# A helical minibinder against a TetR-type protein

The surface that the binder covers on this target, an HTH tetR-type domain-containing protein, is mostly helical. Aromatic and small hydrophobic side chains form a long strip, with charged groups along its edges. The binder, a 72-residue miniprotein, lays two helices against it. All structures and binding effects described here are computed rather than measured.

Target sequence: MATQSEIIEATIFVFAYKPDATMTDVADKAGVTRVTINRKFGSKQNLLDQAAAHCIKEFDYVLRKTKSAKKSPMEKIILVLRGYYGLKNHYFFLMRTMVDDQSTYKKNYLRQLEIIEKLVIAAQENGDIRNDLPSGWVASFFDFIIIAACTSRFRGIVAERDMLSIALNTLQFGISPQKAF

Starting binder sequence: HDGELTEEEARLIQENFRLAAELVRNGPENLSPEEVLAGFAALKEAFFAYFNNGDTDALRRAADFVERLLAR

Backbone model:
Amino acid sequence: MATQSEIIEATIFVFAYKPDATMTDVADKAGVTRVTINRKFGSKQNLLDQAAAHCIKEFDYVLRKTKSAKKSPMEKIILVLRGYYGLKNHYFFLMRTMVDDQSTYKKNYLRQLEIIEKLVIAAQENGDIRNDLPSGWVASFFDFIIIAACTSRFRGIVAERDMLSIALNTLQFGISPQKAF
Amino acid sequence: HDGELTEEEARLIQENFRLAAELVRNGPENLSPEEVLAGFAALKEAFFAYFNNGDTDALRRAADFVERLLAR
Repeated sequence: MATQSEIIEATIFVFAYKPDATMTDVADKAGVTRVTINRKFGSKQNLLDQAAAHCIKEFDYVLRKTKSAKKSPMEKIILVLRGYYGLKNHYFFLMRTMVDDQSTYKKNYLRQLEIIEKLVIAAQENGDIRNDLPSGWVASFFDFIIIAACTSRFRGIVAERDMLSIALNTLQFGISPQKAF
Repeated sequence: HDGELTEEEARLIQENFRLAAELVRNGPENLSPEEVLAGFAALKEAFFAYFNNGDTDALRRAADFVERLLAR
């Protein structure tokens, strides 16, 4: 018998990979009936809203784990990149289903960027990131790297490790000090 | 489609990564903050179009836009 959490996970997967997904597709993936889903969640919209909230919590968990890590600011930025890339299905779900709920996604996105920007400032202060760039530019560059890596992996034959490697190398090239690398 | 990436798609993806890195690295010399952020916005929107619609030409248009910014 599938839990609410298992039904949410099935929902994220199905809608991430099938833009025209149905509640039948979710029921099949979760191993339950549509009646069971309706009983537990009340509506498709409420299920999608709960799935979106779950996705946001998973990104927040990455940031919380990173905050508590005994790592340098630059190592923490790399941990965030790895963690967000590991949540690419959650990212795909939000991209496909939350287009019309811009305010909720925007608020969480901006809050997460502020945390990343504080890491960038700390890395600039310790010399791991060049300090002649606005920290906001580096944060925007990081944001691009996440989007590009996730969307490219979805469509390509590039192995998961290879795409992450490309993302990491690109980040380092763009933000490293002008010293020898 | 799954498990295959055309040579053109691979080239455009790598080119857009490279241009994003150039934008952040070299932007301070010639570009306003607004122009740098517009460059990132164009690149991000191209990857959304590529992801949602298979629009590989969007990747090319974003690359051309950022190249013009960097050439200034």

Each design is made from, and compared with, the best one so far, called the working design. Changes are always in the binder, and the partners that a binder residue touches are always in the target.

## 1. L5M and K44E

The binder's Leu5, in the opening loop, grazes Arg155 and Ile157. Its Lys44, on helix 2, forms a salt bridge with Asp143 and rests against Phe144 and Ile147. The design scores far below the starting one, which is retained. No reliable binding arrangement emerges. Glutamate would plausibly repel the target's Asp143, although the two changes are not tested separately.

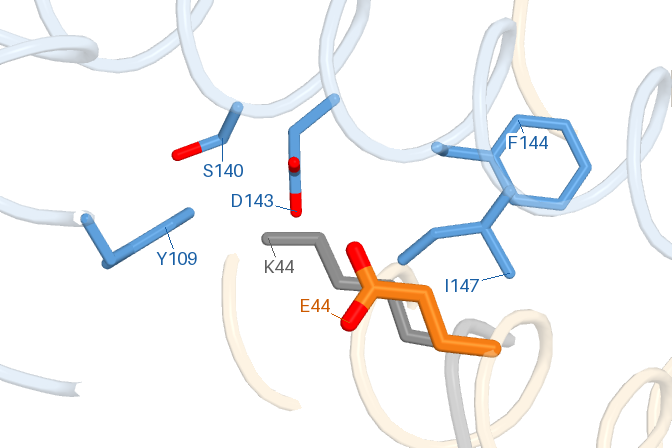
K44E with target Asp143, Phe144 and Ile147, showing the old side chain in gray, the new in orange and target residues in blue. Each close-up shows one of several predicted models, with close polar atoms joined by dashes; the text goes by what most predictions agree on, which may be fewer bonds.

## 2. F17W and F48M

On helix 1, Phe17 sits among the target's Ile145, Ala148, Met163, Ile166 and Thr170. On helix 2, Phe48 covers Met95 and Ile147. Together the changes are predicted to be harmful and are dropped. Trp17 gains Ala149, Ala167 and a hydrogen bond to Ser152 but leaves Ile166, while Met48 keeps only Met95. The larger ring may fit less comfortably despite its new partners.

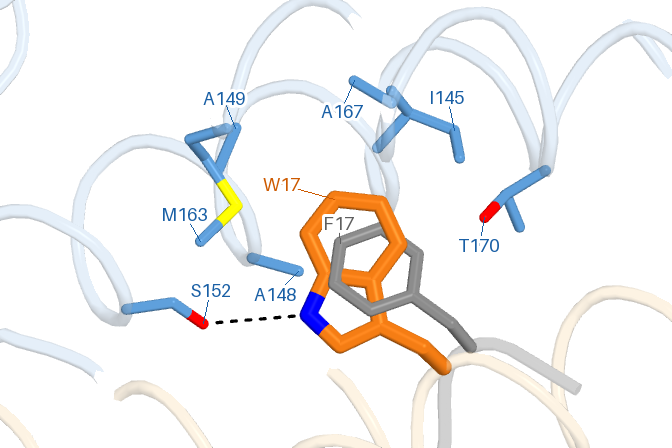
F17W among target Ile145, Ala148, Ser152, Met163 and Thr170.

## 3. L5F, N16L and L43F

The binder's Leu5 lightly touches Arg155 and Ile157. Asn16 on helix 1 skims the target's Phe144, and Leu43 on helix 2 packs against it. This design scores below the working design. Phe5 only brushes Arg155, and the other two contacts persist. Elsewhere, hydrogen bonds form to target Ser176 and Arg96, while packing is lost at Ser140 and Met95, which suggests an unfavorable shift in seating.

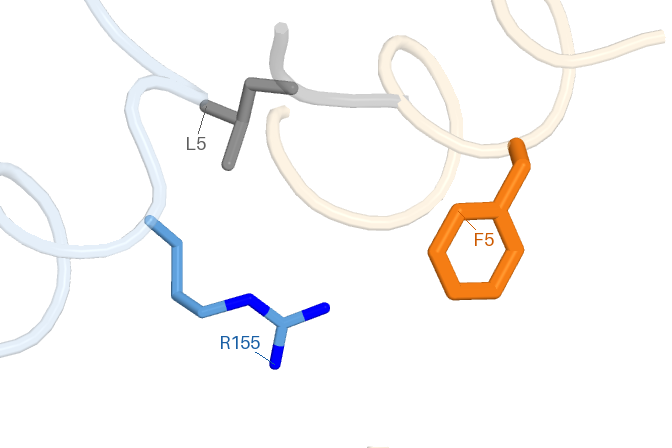
L5F near target Arg155, with the old binder laid onto the new pose.

## 4. L43M

Here the binder's Leu43, which lies against Phe144, changes alone. The substitution is predicted to be helpful and enters the working design. Met43 has the same partner, so the contacts do not explain the gain. Its flexible, unbranched chain may follow the face of the aromatic ring more closely than leucine can.

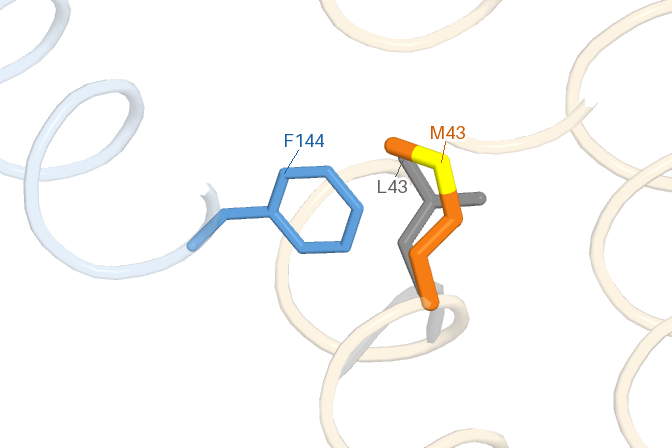
L43M beside target Phe144.

## 5. F40M, Y50W and F51Y

All three positions lie on helix 2. Phe40 contacts the target's Ser140 and Phe141, and Tyr50 just reaches Thr151. Phe51 meets Phe92, Met95, Arg96 and Thr151, with a backbone hydrogen bond to Arg96. The combination scores below the working design and is set aside.

Met40 loses Ser140, while Trp50 spreads over Thr151, Ser152 and Arg155. Tyr51 leaves Met95, adds Phe154 and Arg155, and hydrogen-bonds to the backbone of Ala16. Losing the ring at position 40 may outweigh these additions, but no change is isolated.

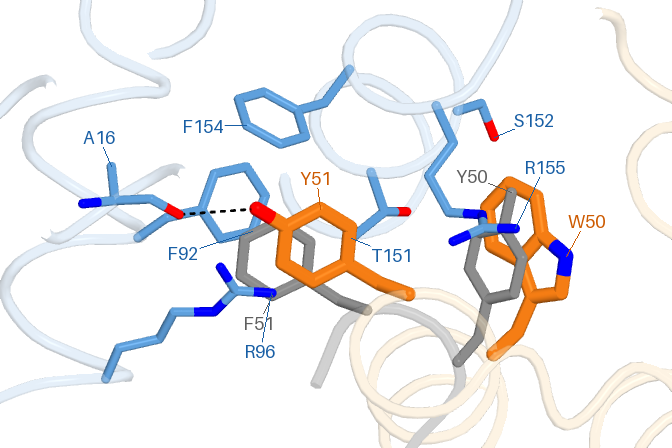
F51Y and Y50W with target Ala16, Phe92, Arg96, Thr151 and Arg155.

## 6. I13V and F51A

Ile13 on helix 1 touches the target's Ser152, and Phe51 occupies the patch formed by Phe92, Met95, Arg96 and Thr151. Shortening both is predicted to be harmless, and the working design stays as it is. Val13 now meets Phe154, and Ala51 retains Phe92 and Thr151. The ring at position 51 may contribute less than its broad contact suggests, unless valine compensates for its loss.

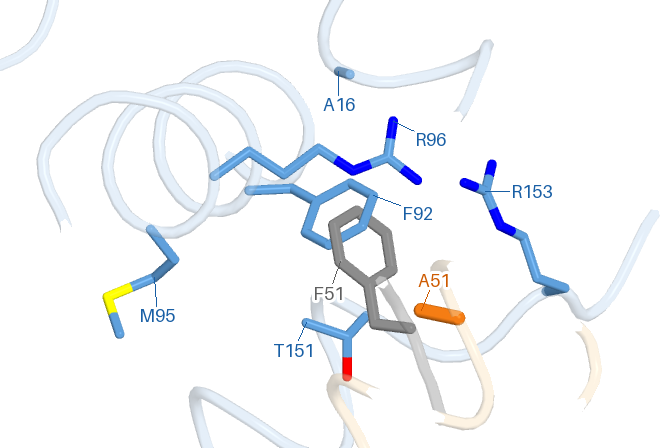
F51A with target Phe92, Met95, Arg96 and Thr151.

## 7. F47L

Phe47, on the binder's second helix, lies against Phe144 and Ala148. With leucine in its place, the design scores far below the working design. Leu47 keeps both partners and even adds Ile147, so no missing contact accounts for the drop. Shape is a likelier cause, since a branched side chain cannot present the flat face of a ring.

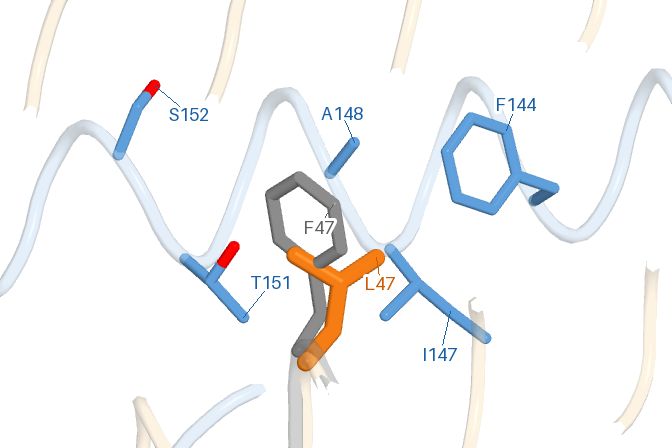
F47L with target Phe144, Ile147 and Ala148.

## 8. P33D and F48I

Pro33, at the start of helix 2, rests on the target's Trp137, while Phe48 covers Met95 and Ile147. The pair scores above the working design, and both changes are carried forward. Asp33 stays against Trp137 and adds a hydrogen bond to it, whereas Ile48 only grazes its partners. The new bond may help, and aspartate generally suits a helix's amino end, but either change could be responsible.

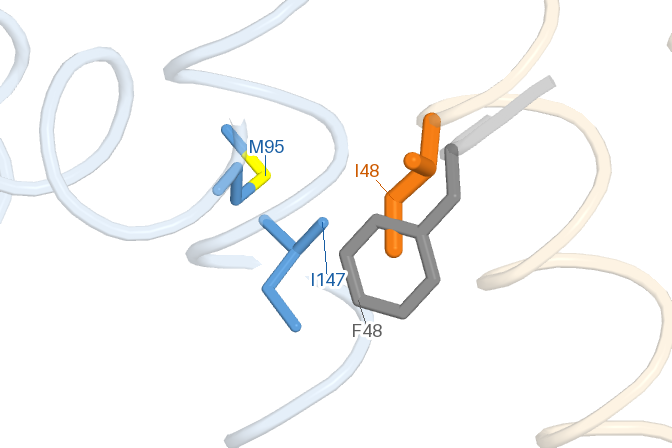
F48I beside target Met95 and Ile147.

## 9. F47H

The binder's Phe47, still against Phe144 and Ala148, now becomes histidine. The design scores about level with the working design, which keeps phenylalanine. His47 holds the same partners. Set beside the leucine result, this suggests that a flat aromatic ring matters more here than hydrophobicity alone.

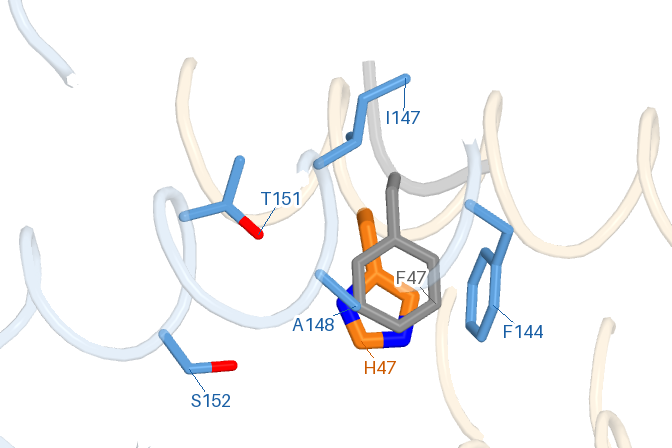
F47H with target Phe144 and Ala148.

## 10. H1D and F40W

The binder's terminal His1 hydrogen-bonds to Arg153, and its Phe40 sits on Ser140 and Phe141. These changes are predicted to be very harmful and are discarded. Asp1 has no stable partner, while Trp40 keeps the old contacts and adds Trp137. The bulky indole may crowd its site, or the lost terminal bond may matter.

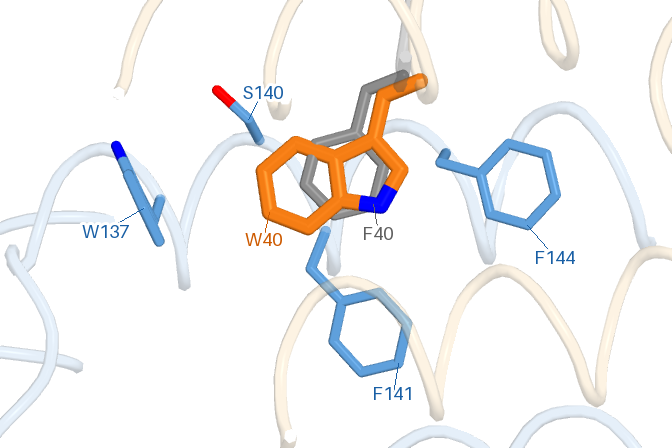
F40W with target Trp137, Ser140 and Phe141.

## 11. H1Q and L31I

His1 again starts with its bond to the target's Arg153. Leu31, in the loop between the binder's contacting helices, skims Trp137. The pair is predicted to be harmless but is not adopted. Gln1 loses the bond, and Ile31 remains marginal. That bond thus appears dispensable, which points toward Trp40, or the charge of Asp1, as the difficulty in design 10.

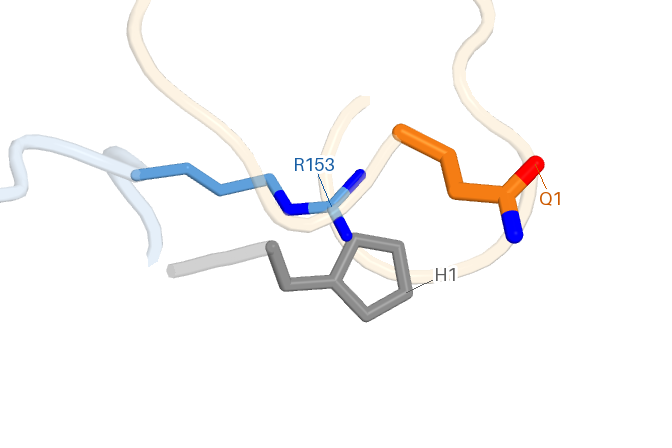
H1Q and target Arg153, with the old binder laid onto the new pose.

## 12. D2E and E29K

Both positions are in binder loops. Asp2 brushes the target's Arg155, and Glu29 has no lasting contact. The result scores above the working design and replaces it. Glu2 lightly touches Ile157, and Lys29 remains free. The binder's Gly3 gains a backbone-to-backbone hydrogen bond with Ile157, which may steady the opening loop, although the charge reversal could also contribute.

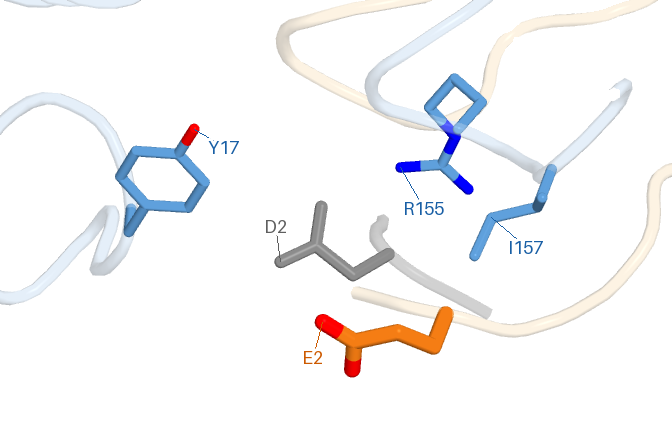
D2E near target Tyr17, Arg155 and Ile157.

## 13. D33S and V36I

Early in helix 2, Asp33 and Val36 both lie against the target's Trp137, with Asp33 also hydrogen-bonding to it. Changing them together is predicted to be harmful, so both stay. Ser33 and Ile36 reproduce those contacts, but the binder's Val24 loses touch with Trp137. The extra bulk at position 36 or the lost charge at 33 may disturb the cluster around this ring.

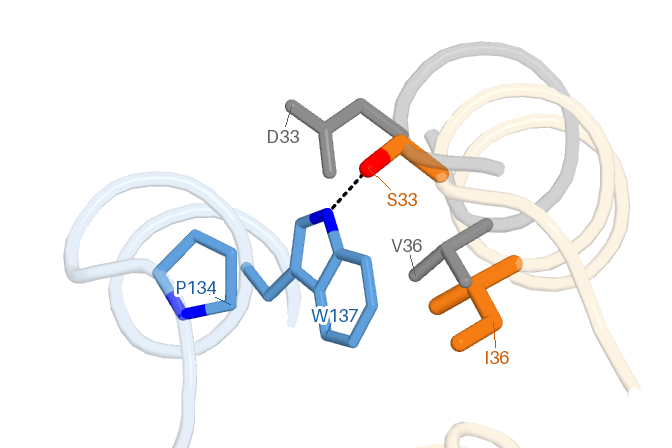
D33S and V36I with target Pro134 and Trp137.

## 14. K44Q

In the working design, Lys44 forms a salt bridge with Asp143, hydrogen-bonds to Tyr109 and lies along Ile147. The glutamine design scores far below it. Gln44 keeps Ile147 and hydrogen-bonds to Asp143, but the charge pairing and the Tyr109 bond are gone. A need for positive charge here would explain both this result and that of design 1.

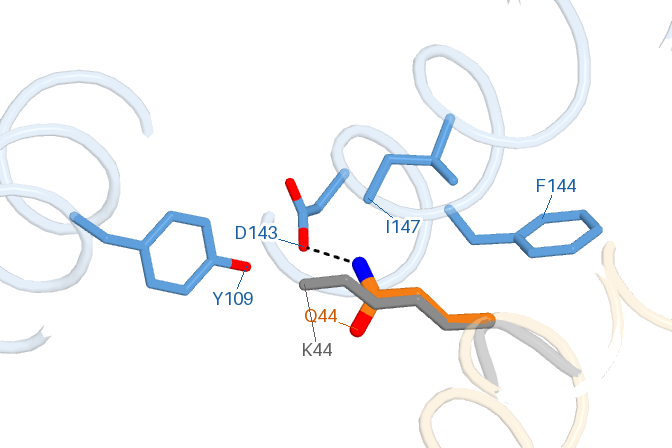
K44Q with target Tyr109, Asp143 and Ile147.

## 15. G27P, F47H and Y50W

Gly27, in the loop after helix 1, scarcely reaches the target's Trp137. The binder's Phe47 contacts Phe144 and Ala148, and its Tyr50 leans on Arg155. The set is predicted to be helpful, and all three changes are kept.

Pro27 packs against Trp137, His47 keeps its partners, and Trp50 covers Thr151, Ser152 and Arg155. The binder's Glu9 gains a salt bridge to Arg155, and hydrogen bonds form to target Arg130 and Ser176. In exchange, Gly3 loses its bond to Ile157, Phe17 leaves Ile166 and Val24 leaves Trp137. Because F47H alone is neutral, the added packing at 27 or 50 is the likelier benefit, though Trp50 does not rescue design 5.

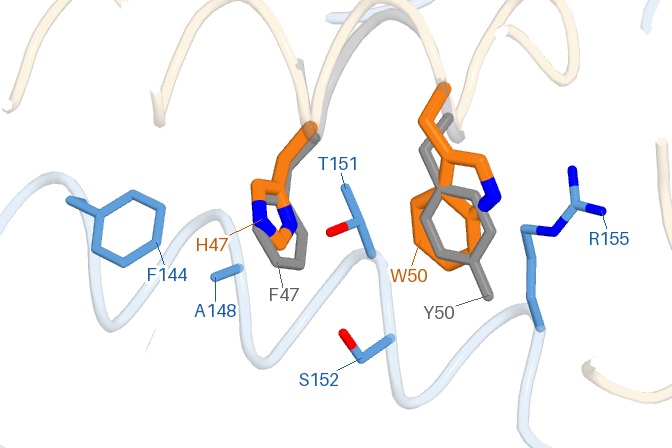
F47H and Y50W with target Phe144, Ala148, Thr151, Ser152 and Arg155.

## 16. L5R

The binder's Leu5 now rests on Arg155 and Gly156. Arginine is predicted to be harmless here, and the working design is unchanged. Arg5 makes no steady contact, and the binder's His1 stops packing against Arg155, while its Trp50 gains Ile157. This edge of the interface seems able to trade contacts at little cost.

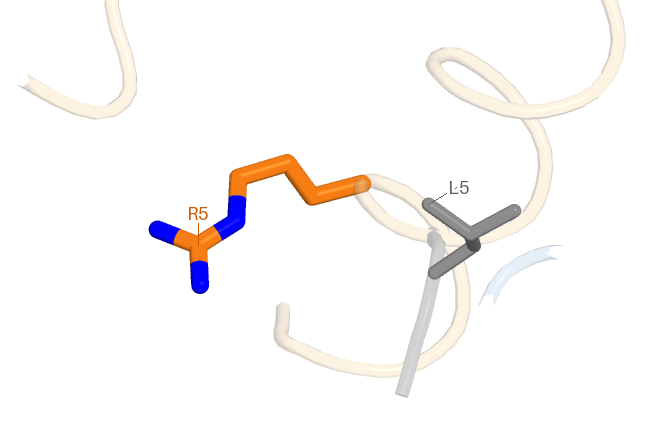
L5R, with the old binder laid onto the new pose and no target residue close enough to draw.

## 17. F17Y, L37G and F51L

The binder's Phe17 sits among Ile145, Ala148, Ala149, Met163 and Thr170. On helix 2, Leu37 touches Trp137, and Phe51 covers its earlier patch plus Phe154. This design scores below the working design.

Tyr17 hydrogen-bonds to the backbone of Ala149 and exchanges Met163 for Ile166 and Ala167. Gly37 loses Trp137, and Leu51 loses Met95 and Phe154. Packing also thins at target Arg155 and Asp143. A hydroxyl in a largely nonpolar pocket and a glycine within a helix are both plausible costs.

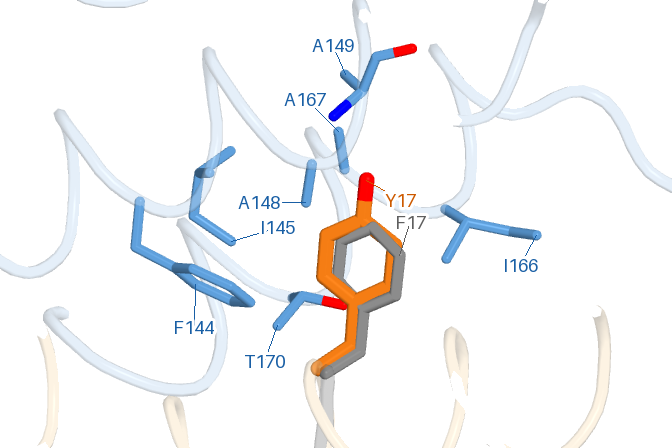
F17Y among target Ile145, Ala148, Ala149, Ile166 and Thr170.

## 18. F17H and F40L

The binder's Phe17 occupies the same pocket, and its Phe40 lies on Ser140 and Phe141. Replacing both is predicted to be harmful, and neither change is kept. His17 retains only Thr170, whereas Leu40 keeps both partners. The binder's Val24 also loses Gly174 and its backbone bond to Arg130. The smaller, more polar ring probably fills the pocket poorly, though leucine may share the blame.

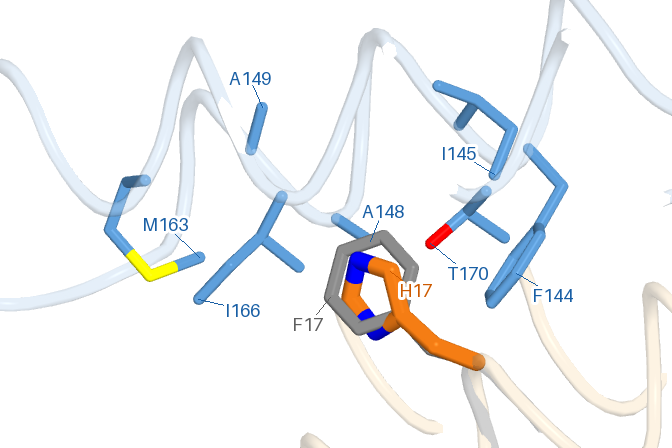
F17H with target Ile145, Ala148, Met163 and Thr170.

## What the target wants from a binder

Design 15 is the best overall. It scores far above the start, has a confidently predicted interface, and carries D2E, G27P, E29K, P33D, L43M, F47H, F48I and Y50W.

Final binder sequence: HEGELTEEEARLIQENFRLAAELVRNPPKNLSDEEVLAGFAAMKEAHIAWFNNGDTDALRRAADFVERLLAR

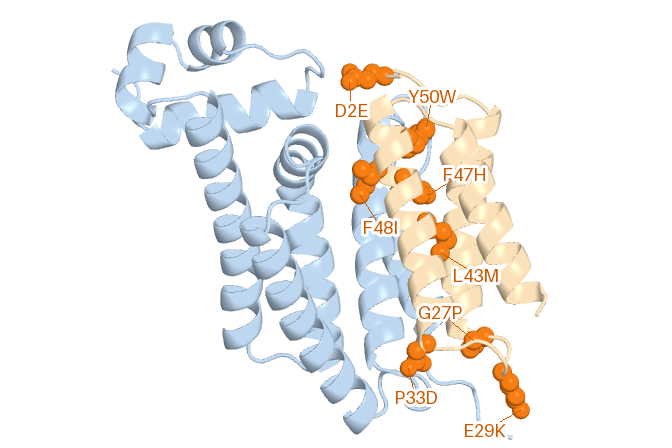
The final complex, with the target in pale blue, the binder in pale orange and side chains that differ from the start as orange spheres.

The clearest preferences come from single changes on helix 2. The predictions favor a positively charged lysine at binder position 44, facing Asp143 and Tyr109. They favor a flat ring, phenylalanine or histidine, at 47 over Phe144 and Ala148, and methionine rather than leucine at 43 beside Phe144.

Evidence from combined changes is less certain. It favors phenylalanine at binder positions 17 and 40, since every design that replaces either scores lower. Around the target's Trp137, it favors Pro27, Val36 and Leu37 for packing and Asp33 for a hydrogen bond. Tryptophan at 50 appears to suit the surface near the target's Arg155, while binder positions 1, 5, 48 and 51 seem more forgiving.

The predictions argue against removing the charge at 44, putting leucine at 47, or resizing the rings at 17 and 40. Extra contacts alone are a poor guide, because several designs gain partners and still score lower. Matching shape and charge along the central strip appears to count for more.